User: How does this starting nanobody sit on its target, a ubiquitin Mut7-C domain-containing protein from Clostridia?

Starting design: QVQLQESGGGLVQAGGSLRLSCAASGFTLSHYIVGWYRQAPGKEREFVAAINTRGRTEYADSVKGRFTISRDNAKNTVYLQMNSLKPEDTAVYYCAADRVLDDRFYRYWGQGTQVTVSS

Target: MKIGVEVNDFFKRYGSRVGKFELEIEKNTDVLTLLQKLNIPADKVGFVIVNQKKVDNTYIFSDNDSVYITPFATGG

A model of the two together, with the target as the first chain:
Amino acid sequence: MKIGVEVNDFFKRYGSRVGKFELEIEKNTDVLTLLQKLNIPADKVGFVIVNQKKVDNTYIFSDNDSVYITPFATGG
Amino acid sequence: QVQLQESGGGLVQAGGSLRLSCAASGFTLSHYIVGWYRQAPGKEREFVAAINTRGRTEYADSVKGRFTISRDNAKNTVYLQMNSLKPEDTAVYYCAADRVLDDRFYRYWGQGTQVTVSS
Repeated sequence: MKIGVEVNDFFKRYGSRVGKFELEIEKNTDVLTLLQKLNIPADKVGFVIVNQKKVDNTYIFSDNDSVYITPFATGG
Repeated sequence: QVQLQESGGGLVQAGGSLRLSCAASGFTLSHYIVGWYRQAPGKEREFVAAINTRGRTEYADSVKGRFTISRDNAKNTVYLQMNSLKPEDTAVYYCAADRVLDDRFYRYWGQGTQVTVSS
């Protein structure tokens, strides 16, 4: 299945894939698996946003999800 | 109506300084994480600096030590002080304001301001 992904390019410092792209993934792929595939350290993520909503690491992607990954979070 | 507006761009010689402003109207910027991004012609947009709602800052490695982001909540404005400018800093600079409220993500972008650094 296919998802749209945007990764804040702050993550470039970790060697992550950054910017805006489409990605083919297997069904039952969760957020944590995506972060590993993109070489994004999970402990540096502020929010994962899917279809304008915040999700946690156990969220499983649907076909044509729109994903934004940012290191910046509200609070603390 | 909701708007972010950048200002303070211009032409400056290498080694010079500029201060960019990102002013919000129609919403309260203190509730938002604010980031500066830049895009040079033919290149992808890149992260420059960010400040969270509590004042914690992050910088791209290429600007650390030269640029300072700050916020003035009373003026509903975020600033980017850019010192020791290099030709490589030439770009359109954009601010963006991000917030999560009730698990919904909100983002506003400014229109951009041109910074040109001559050698």

Expert: The binder's CDR3 loop forms backbone hydrogen bonds from Asp103 and Phe105 to target Lys54 and Gln52, with Phe105 also resting against target Ile49 and Tyr68. Binder Ile33, Phe47, Ala50 and Glu58 gather around target Phe72. Numbering is sequential along each chain, without an antibody scheme. All structures here are predicted, and the outcomes are computed from their interfaces rather than measured.

User: What if the binder changes alanine 50 to glycine, aspartate 103 to glutamate and phenylalanine 105 to tryptophan?

Expert: This variant ranks far worse than the start, which remains the current lead. Gly50 nearly loses touch with target Phe72, Glu103 lacks the salt bridge to target Lys54, and Trp105 stops packing against target Gln52. The backbone bonds survive, and no single swap can be blamed.

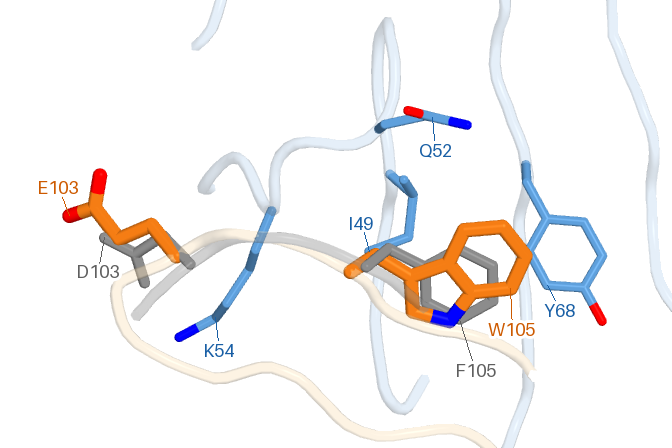
Phenylalanine 105 to tryptophan and aspartate 103 to glutamate, with old side chains gray, new ones orange, and target Ile49, Gln52, Lys54 and Tyr68 blue. In every panel, a dashed line is a polar contact in that particular model; only those that persist from model to model count as bonds in the text.

User: And arginine 54 to glutamate?

Expert: It ranks about level with the current lead and is not kept. Binder Arg54 lies against target Gly75, whereas glutamate finds no steady partner, so that contact seems to contribute little.

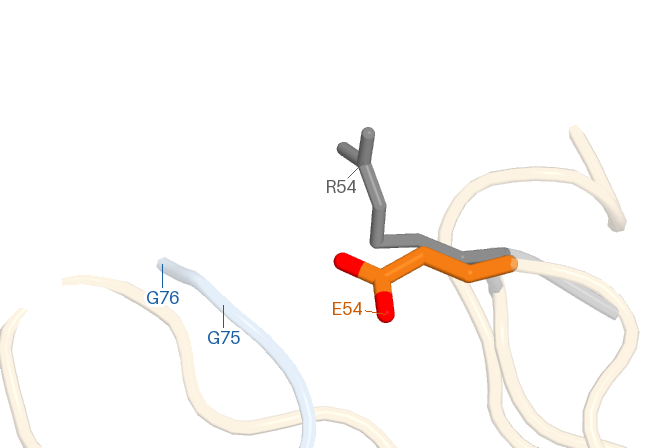
Arginine 54 to glutamate, beside target Gly75 and Gly76.

User: How about threonine 53 to histidine, arginine 54 to histidine and phenylalanine 105 to threonine?

Expert: The variant is predicted to bind far more weakly. In the current lead, the first two positions sit by the target's tail, around Gly75, while Phe105 covers target Ile49, Gln52 and Tyr68. The variant cannot be placed reliably, so its new contacts are unknown.

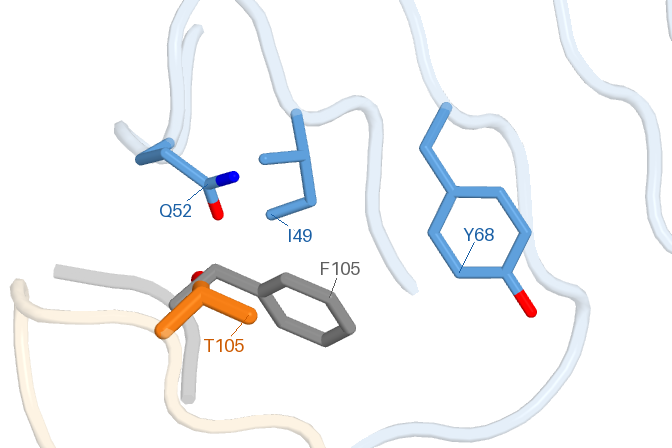
Phenylalanine 105 to threonine, laid onto the earlier pose, with target Ile49, Gln52 and Tyr68.

User: What comes of arginine 56 to asparagine, glutamate 58 to arginine and phenylalanine 105 to valine?

Expert: Together they score far below the current lead, with no dependable pose. Binder Arg56 has no steady contact to lose, but Glu58 leans on target Phe10 and Phe72, and Phe105 on the patch around target Ile49. Disturbing either site could be responsible.

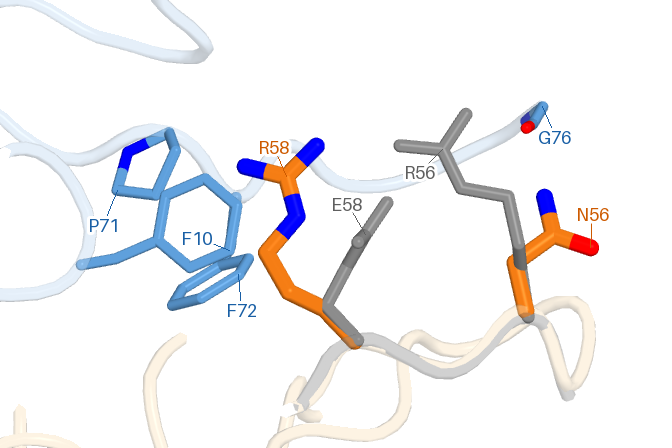
Glutamate 58 to arginine and arginine 56 to asparagine, laid onto the earlier pose, with target Phe10, Pro71 and Phe72.

User: What about isoleucine 33 to leucine, aspartate 103 to arginine and phenylalanine 105 to serine?

Expert: This set ranks far worse, and its placement is uncertain. It alters the binder's contacts with target Phe72, Lys54 and Tyr68 at once. Arginine puts a positive charge where aspartate pairs with that lysine, which might hurt, but the swaps are not separated here.

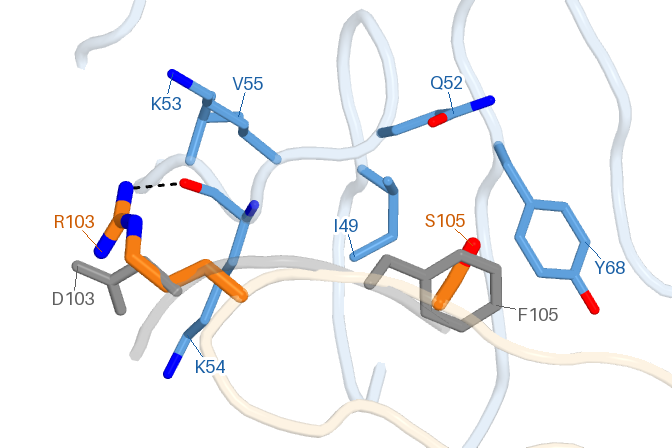
Aspartate 103 to arginine and phenylalanine 105 to serine, near target Ile49, Gln52, Lys54 and Tyr68.

User: And phenylalanine 105 to serine alone?

Expert: It ranks better and becomes the current lead. Serine keeps the backbone bond to target Gln52 and still packs against that residue and Ile49. The ring's contact with target Tyr68 goes, as does binder Arg107's hydrogen bond to it, so the contacts don't explain the gain. The ring is evidently dispensable, suggesting that the previous variant's drop involves its other swaps.

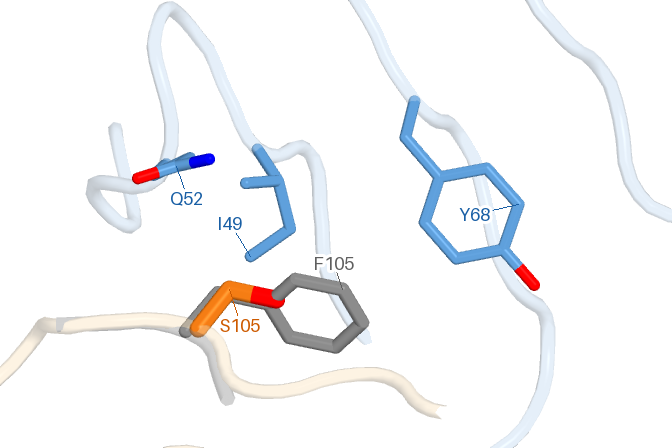
Phenylalanine 105 to serine, with target Ile49, Gln52 and Tyr68.

User: From there, what do isoleucine 33 to threonine, leucine 101 to arginine and arginine 104 to isoleucine do?

Expert: They are predicted to boost binding, and all three carry forward. The smaller Thr33 stays on target Phe72 but gives up Ala73. Binder position 101 has no steady contact before or after, and Ile104 brushes target Gln52 and Lys53, where arginine grazes only Gln52. These modest shifts don't reveal which swap helps.

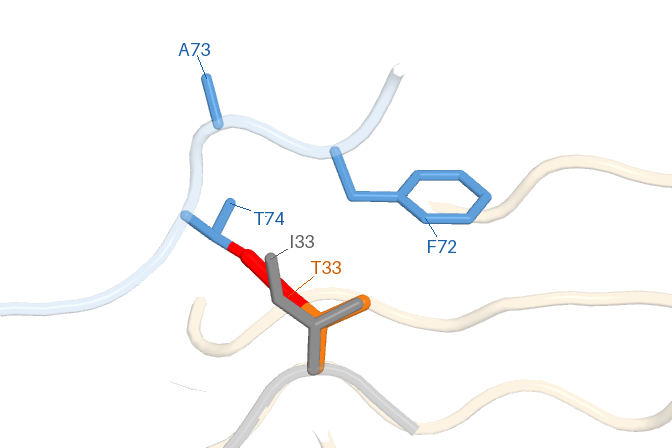
Isoleucine 33 to threonine, beside target Phe72, Ala73 and Thr74.

User: What happens with aspartate 98 to glutamate?

Expert: This variant is predicted to bind more tightly and takes over as the current lead. Aspartate hardly reaches target Tyr68, while glutamate packs against it and hydrogen bonds to both Tyr68 and Thr70. The extra methylene probably brings the carboxylate within reach of their hydroxyls, outweighing the loss of binder Arg107's hydrogen bond to target Tyr68, which the previous variant regains.

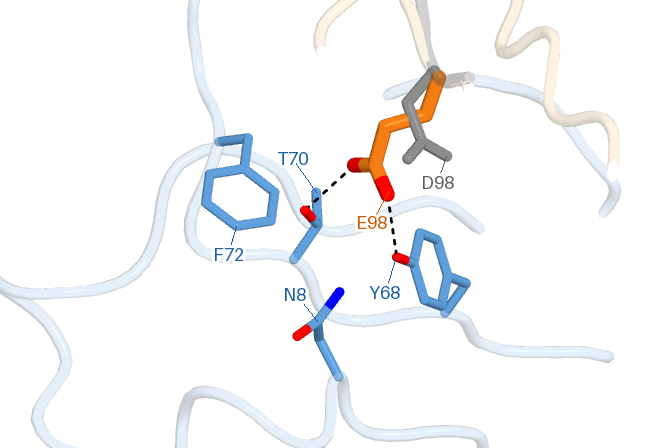
Aspartate 98 to glutamate, with target Asn8, Tyr68, Thr70 and Phe72.

User: How does histidine 31 to tyrosine fare?

Expert: Predicted binding is essentially unchanged, and the current lead stays. Neither side chain holds a contact with the target, so this CDR1 position appears peripheral.

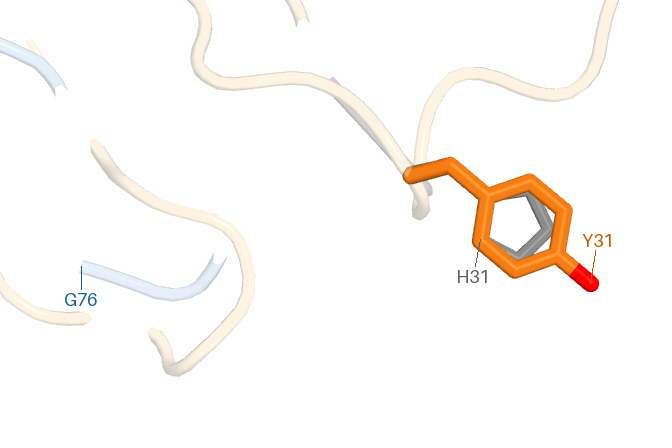
Histidine 31 to tyrosine, with target Gly76.

User: And valine 100 to tyrosine?

Expert: It scores below the current lead. Valine sits against target Phe47 and Lys54. Tyrosine adds packing on target Ile49 and Lys53, plus hydrogen bonds to Thr74 and the Lys54 backbone. However, binder Asp103 loses its backbone bond, packing and salt bridge with target Lys54. The larger ring seems to displace more useful interactions than it supplies.

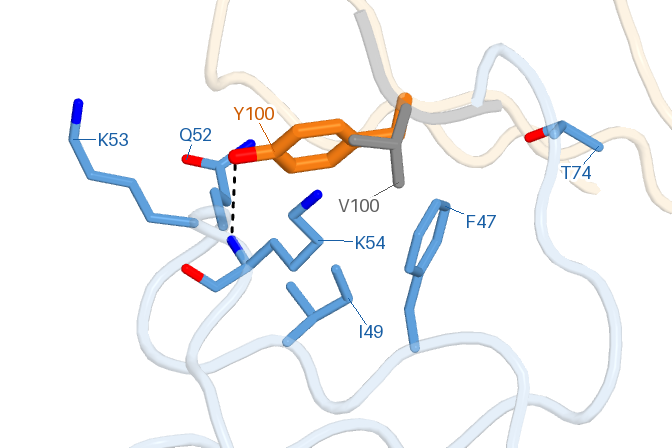
Valine 100 to tyrosine, among target Phe47, Ile49, Lys53, Lys54 and Thr74.

User: What does arginine 99 to asparagine do?

Expert: It ranks about the same, so arginine stays. A glancing contact with target Gly76 gives way to packing on target Thr74, and binder Arg107 regains its hydrogen bond to target Tyr68, without any clear net benefit.

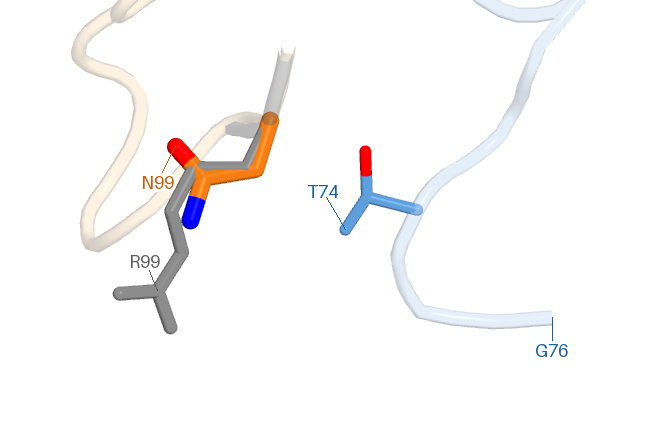
Arginine 99 to asparagine, near target Thr74 and Gly76.

User: Suppose the swaps are glutamate 58 to glutamine, arginine 99 to tyrosine and valine 100 to leucine?

Expert: They are predicted to diminish binding sharply. In the current lead, Glu58 touches target Phe10, Arg99 skims target Gly76, and Val100 meets target Phe47 and Lys54. Leucine might crowd the loop, but with no trustworthy pose and several swaps at once, that is only a guess.

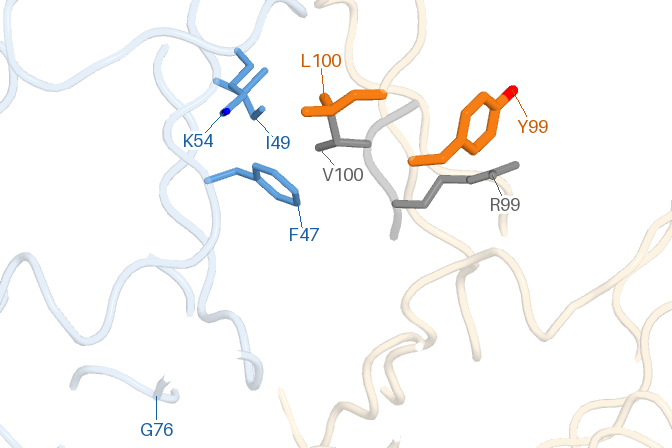
Valine 100 to leucine and arginine 99 to tyrosine, with target Phe47, Ile49, Lys54 and Gly76.

User: What about alanine 50 to lysine?

Expert: That variant ranks far worse. Alanine's methyl group rests on target Phe72, and with lysine the prediction settles on no reliable arrangement. A long, charged side chain probably cannot fit in the hydrophobic cluster around that ring.

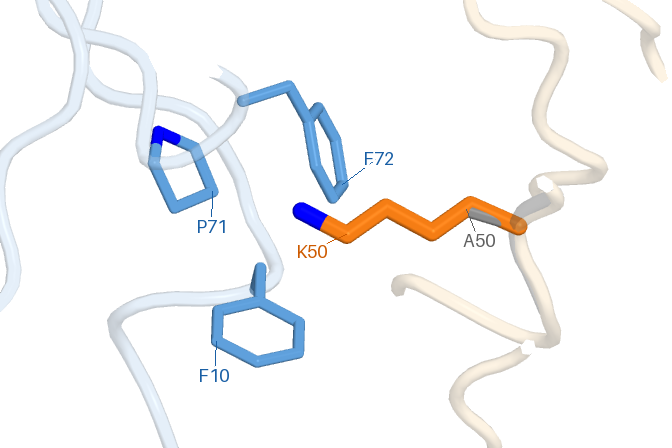
Alanine 50 to lysine, laid onto the earlier pose, with target Phe10, Pro71 and Phe72.

User: And glutamate 58 to aspartate, glutamate 98 to arginine and serine 105 to glycine?

Expert: The combination scores far below the current lead and cannot be confidently positioned. Arginine is unlikely to reproduce Glu98's bonds to target Tyr68 and Thr70. Aspartate may also fall short of target Phe10, and glycine may loosen the loop at target Ile49 and Gln52. Any of these could contribute.

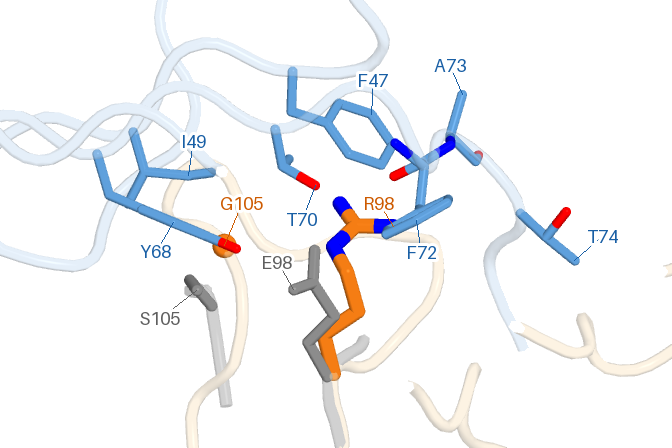
Glutamate 98 to arginine and serine 105 to glycine, laid onto the earlier pose, with target Ile49, Tyr68 and Thr70.

User: How does arginine 107 to proline compare?

Expert: It is predicted to bind much more weakly, with no clear pose. Binder Arg107 forms a salt bridge with target Glu6 and lies against target Tyr68. Proline has neither the charge nor the reach, and it restricts the backbone, so lost contacts and altered loop shape are both plausible causes.

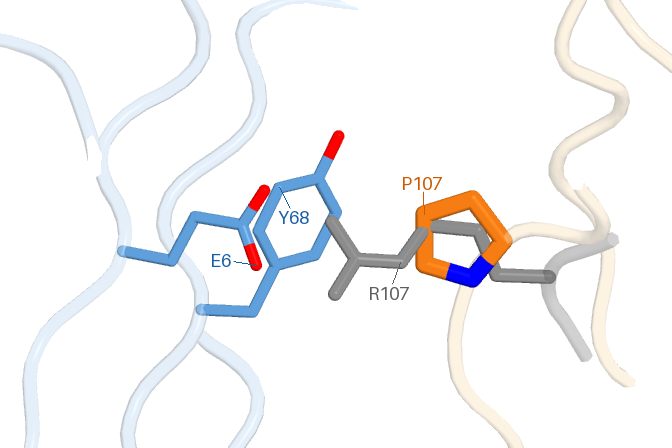
Arginine 107 to proline, laid onto the earlier pose, with target Glu6 and Tyr68.

User: What about aspartate 103 to tyrosine?

Expert: It scores on a par with the current lead and is not adopted. Tyrosine gives up the salt bridge to target Lys54 but keeps the packing and backbone bond, while binder Arg107 gains a hydrogen bond to target Tyr68. Backbone pairing may therefore matter more here than charge.

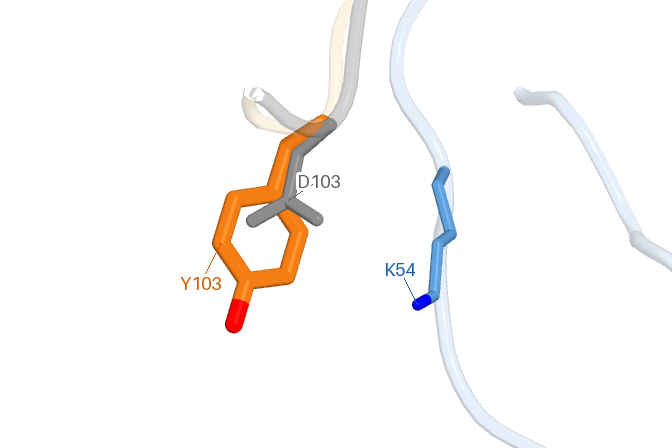
Aspartate 103 to tyrosine, beside target Lys54.

User: And glutamate 98 to serine?

Expert: This swap is predicted to diminish binding greatly, leaving the binder's placement unresolved. Serine is presumably too short to make glutamate's hydrogen bonds with target Tyr68 and Thr70. That fits aspartate also ranking worse than glutamate here.

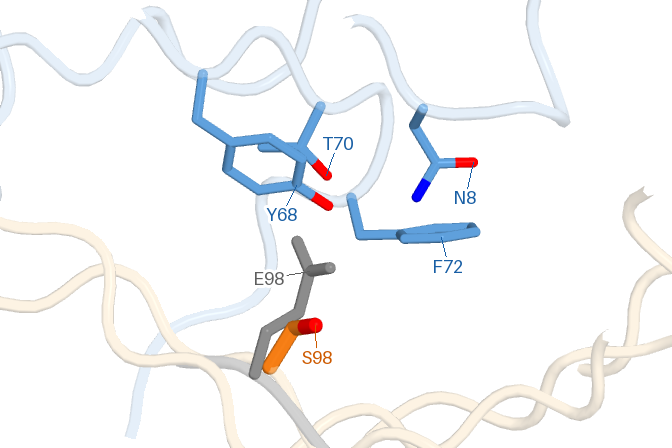
Glutamate 98 to serine, laid onto the earlier pose, with target Asn8, Tyr68, Thr70 and Phe72.

User: What does arginine 99 to tyrosine do by itself?

Expert: It ranks worse than the current lead. Both side chains only graze target Gly76, but other loop contacts shift. Binder Asp103 loses its hold on target Lys54, backbone bond included. New contacts, among them a salt bridge from binder Asp102 to that lysine, apparently fail to compensate, echoing tyrosine at position 100.

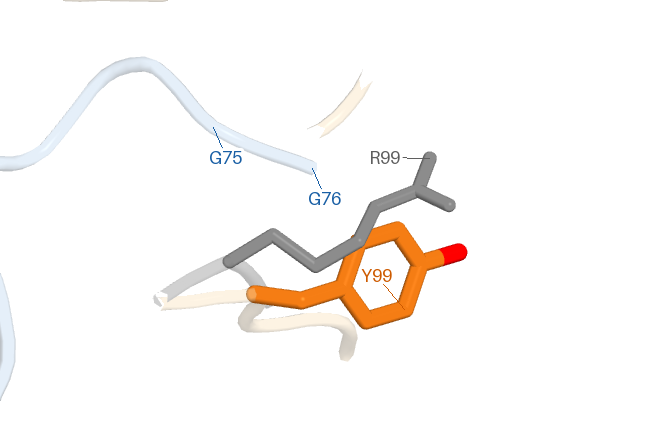
Arginine 99 to tyrosine, near target Gly75 and Gly76.

User: How about threonine 53 to serine?

Expert: The ranking hardly moves, and threonine stays. Without the methyl group, packing against target Thr74 fades to a light touch, which suggests that this contact is a minor one.

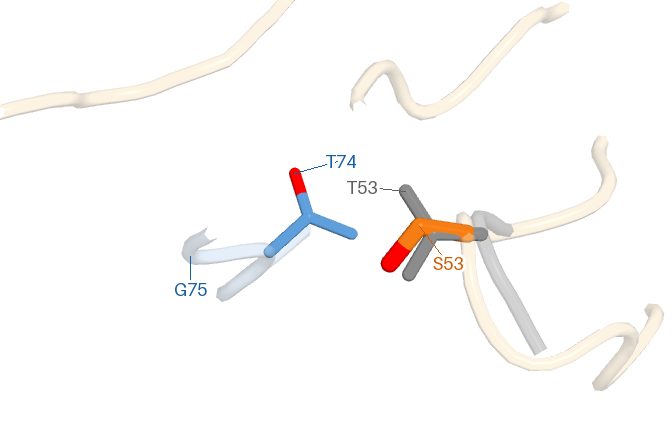
Threonine 53 to serine, beside target Thr74 and Gly75.

User: Which design ranks best overall?

Expert: The best is this one: QVQLQESGGGLVQAGGSLRLSCAASGFTLSHYTVGWYRQAPGKEREFVAAINTRGRTEYADSVKGRFTISRDNAKNTVYLQMNSLKPEDTAVYYCAAERVRDDISYRYWGQGTQVTVSS

It carries phenylalanine 105 to serine, isoleucine 33 to threonine, leucine 101 to arginine, arginine 104 to isoleucine and aspartate 98 to glutamate. It ranks far better than the start, and its interface is predicted with confidence.

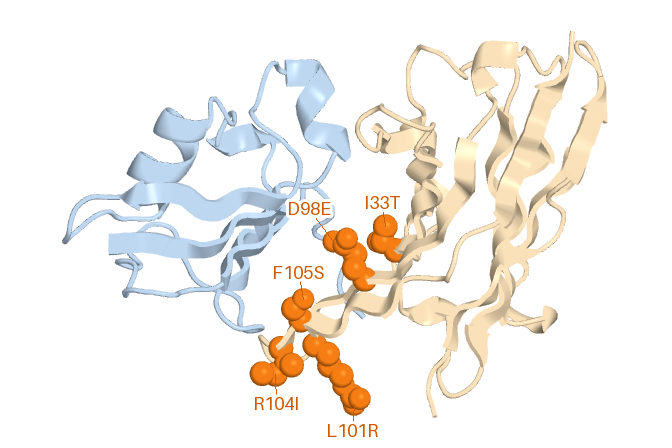
The whole final complex, with the target pale blue, the binder pale orange and side chains that differ from the start as orange spheres.

User: So what does this target want from a binder?

Expert: The predictions favor glutamate at binder position 98, long enough to hydrogen bond with target Tyr68 and Thr70, and a CDR3 whose backbone at 103 and 105 pairs with target Lys54 and Gln52. Serine suits 105 better than phenylalanine, while 103 accepts aspartate or tyrosine. A compact Val100 fits against target Phe47, and binder Arg107 links target Glu6 and Tyr68.

Around target Phe72, they favor a small Ala50 alongside binder Thr33 and Phe47. In the modelled framework, binder Glu44 pairs with target Lys12, and binder Arg45 with target Glu6 and Asp9, though no swap tests these. Binder positions 31, 53 and 54 tolerate the single swaps tried.

The predictions argue against lysine at binder position 50, a shorter side chain at 98, proline at 107, and tyrosine at 99 or 100, where added contacts come at the cost of backbone pairing with target Lys54.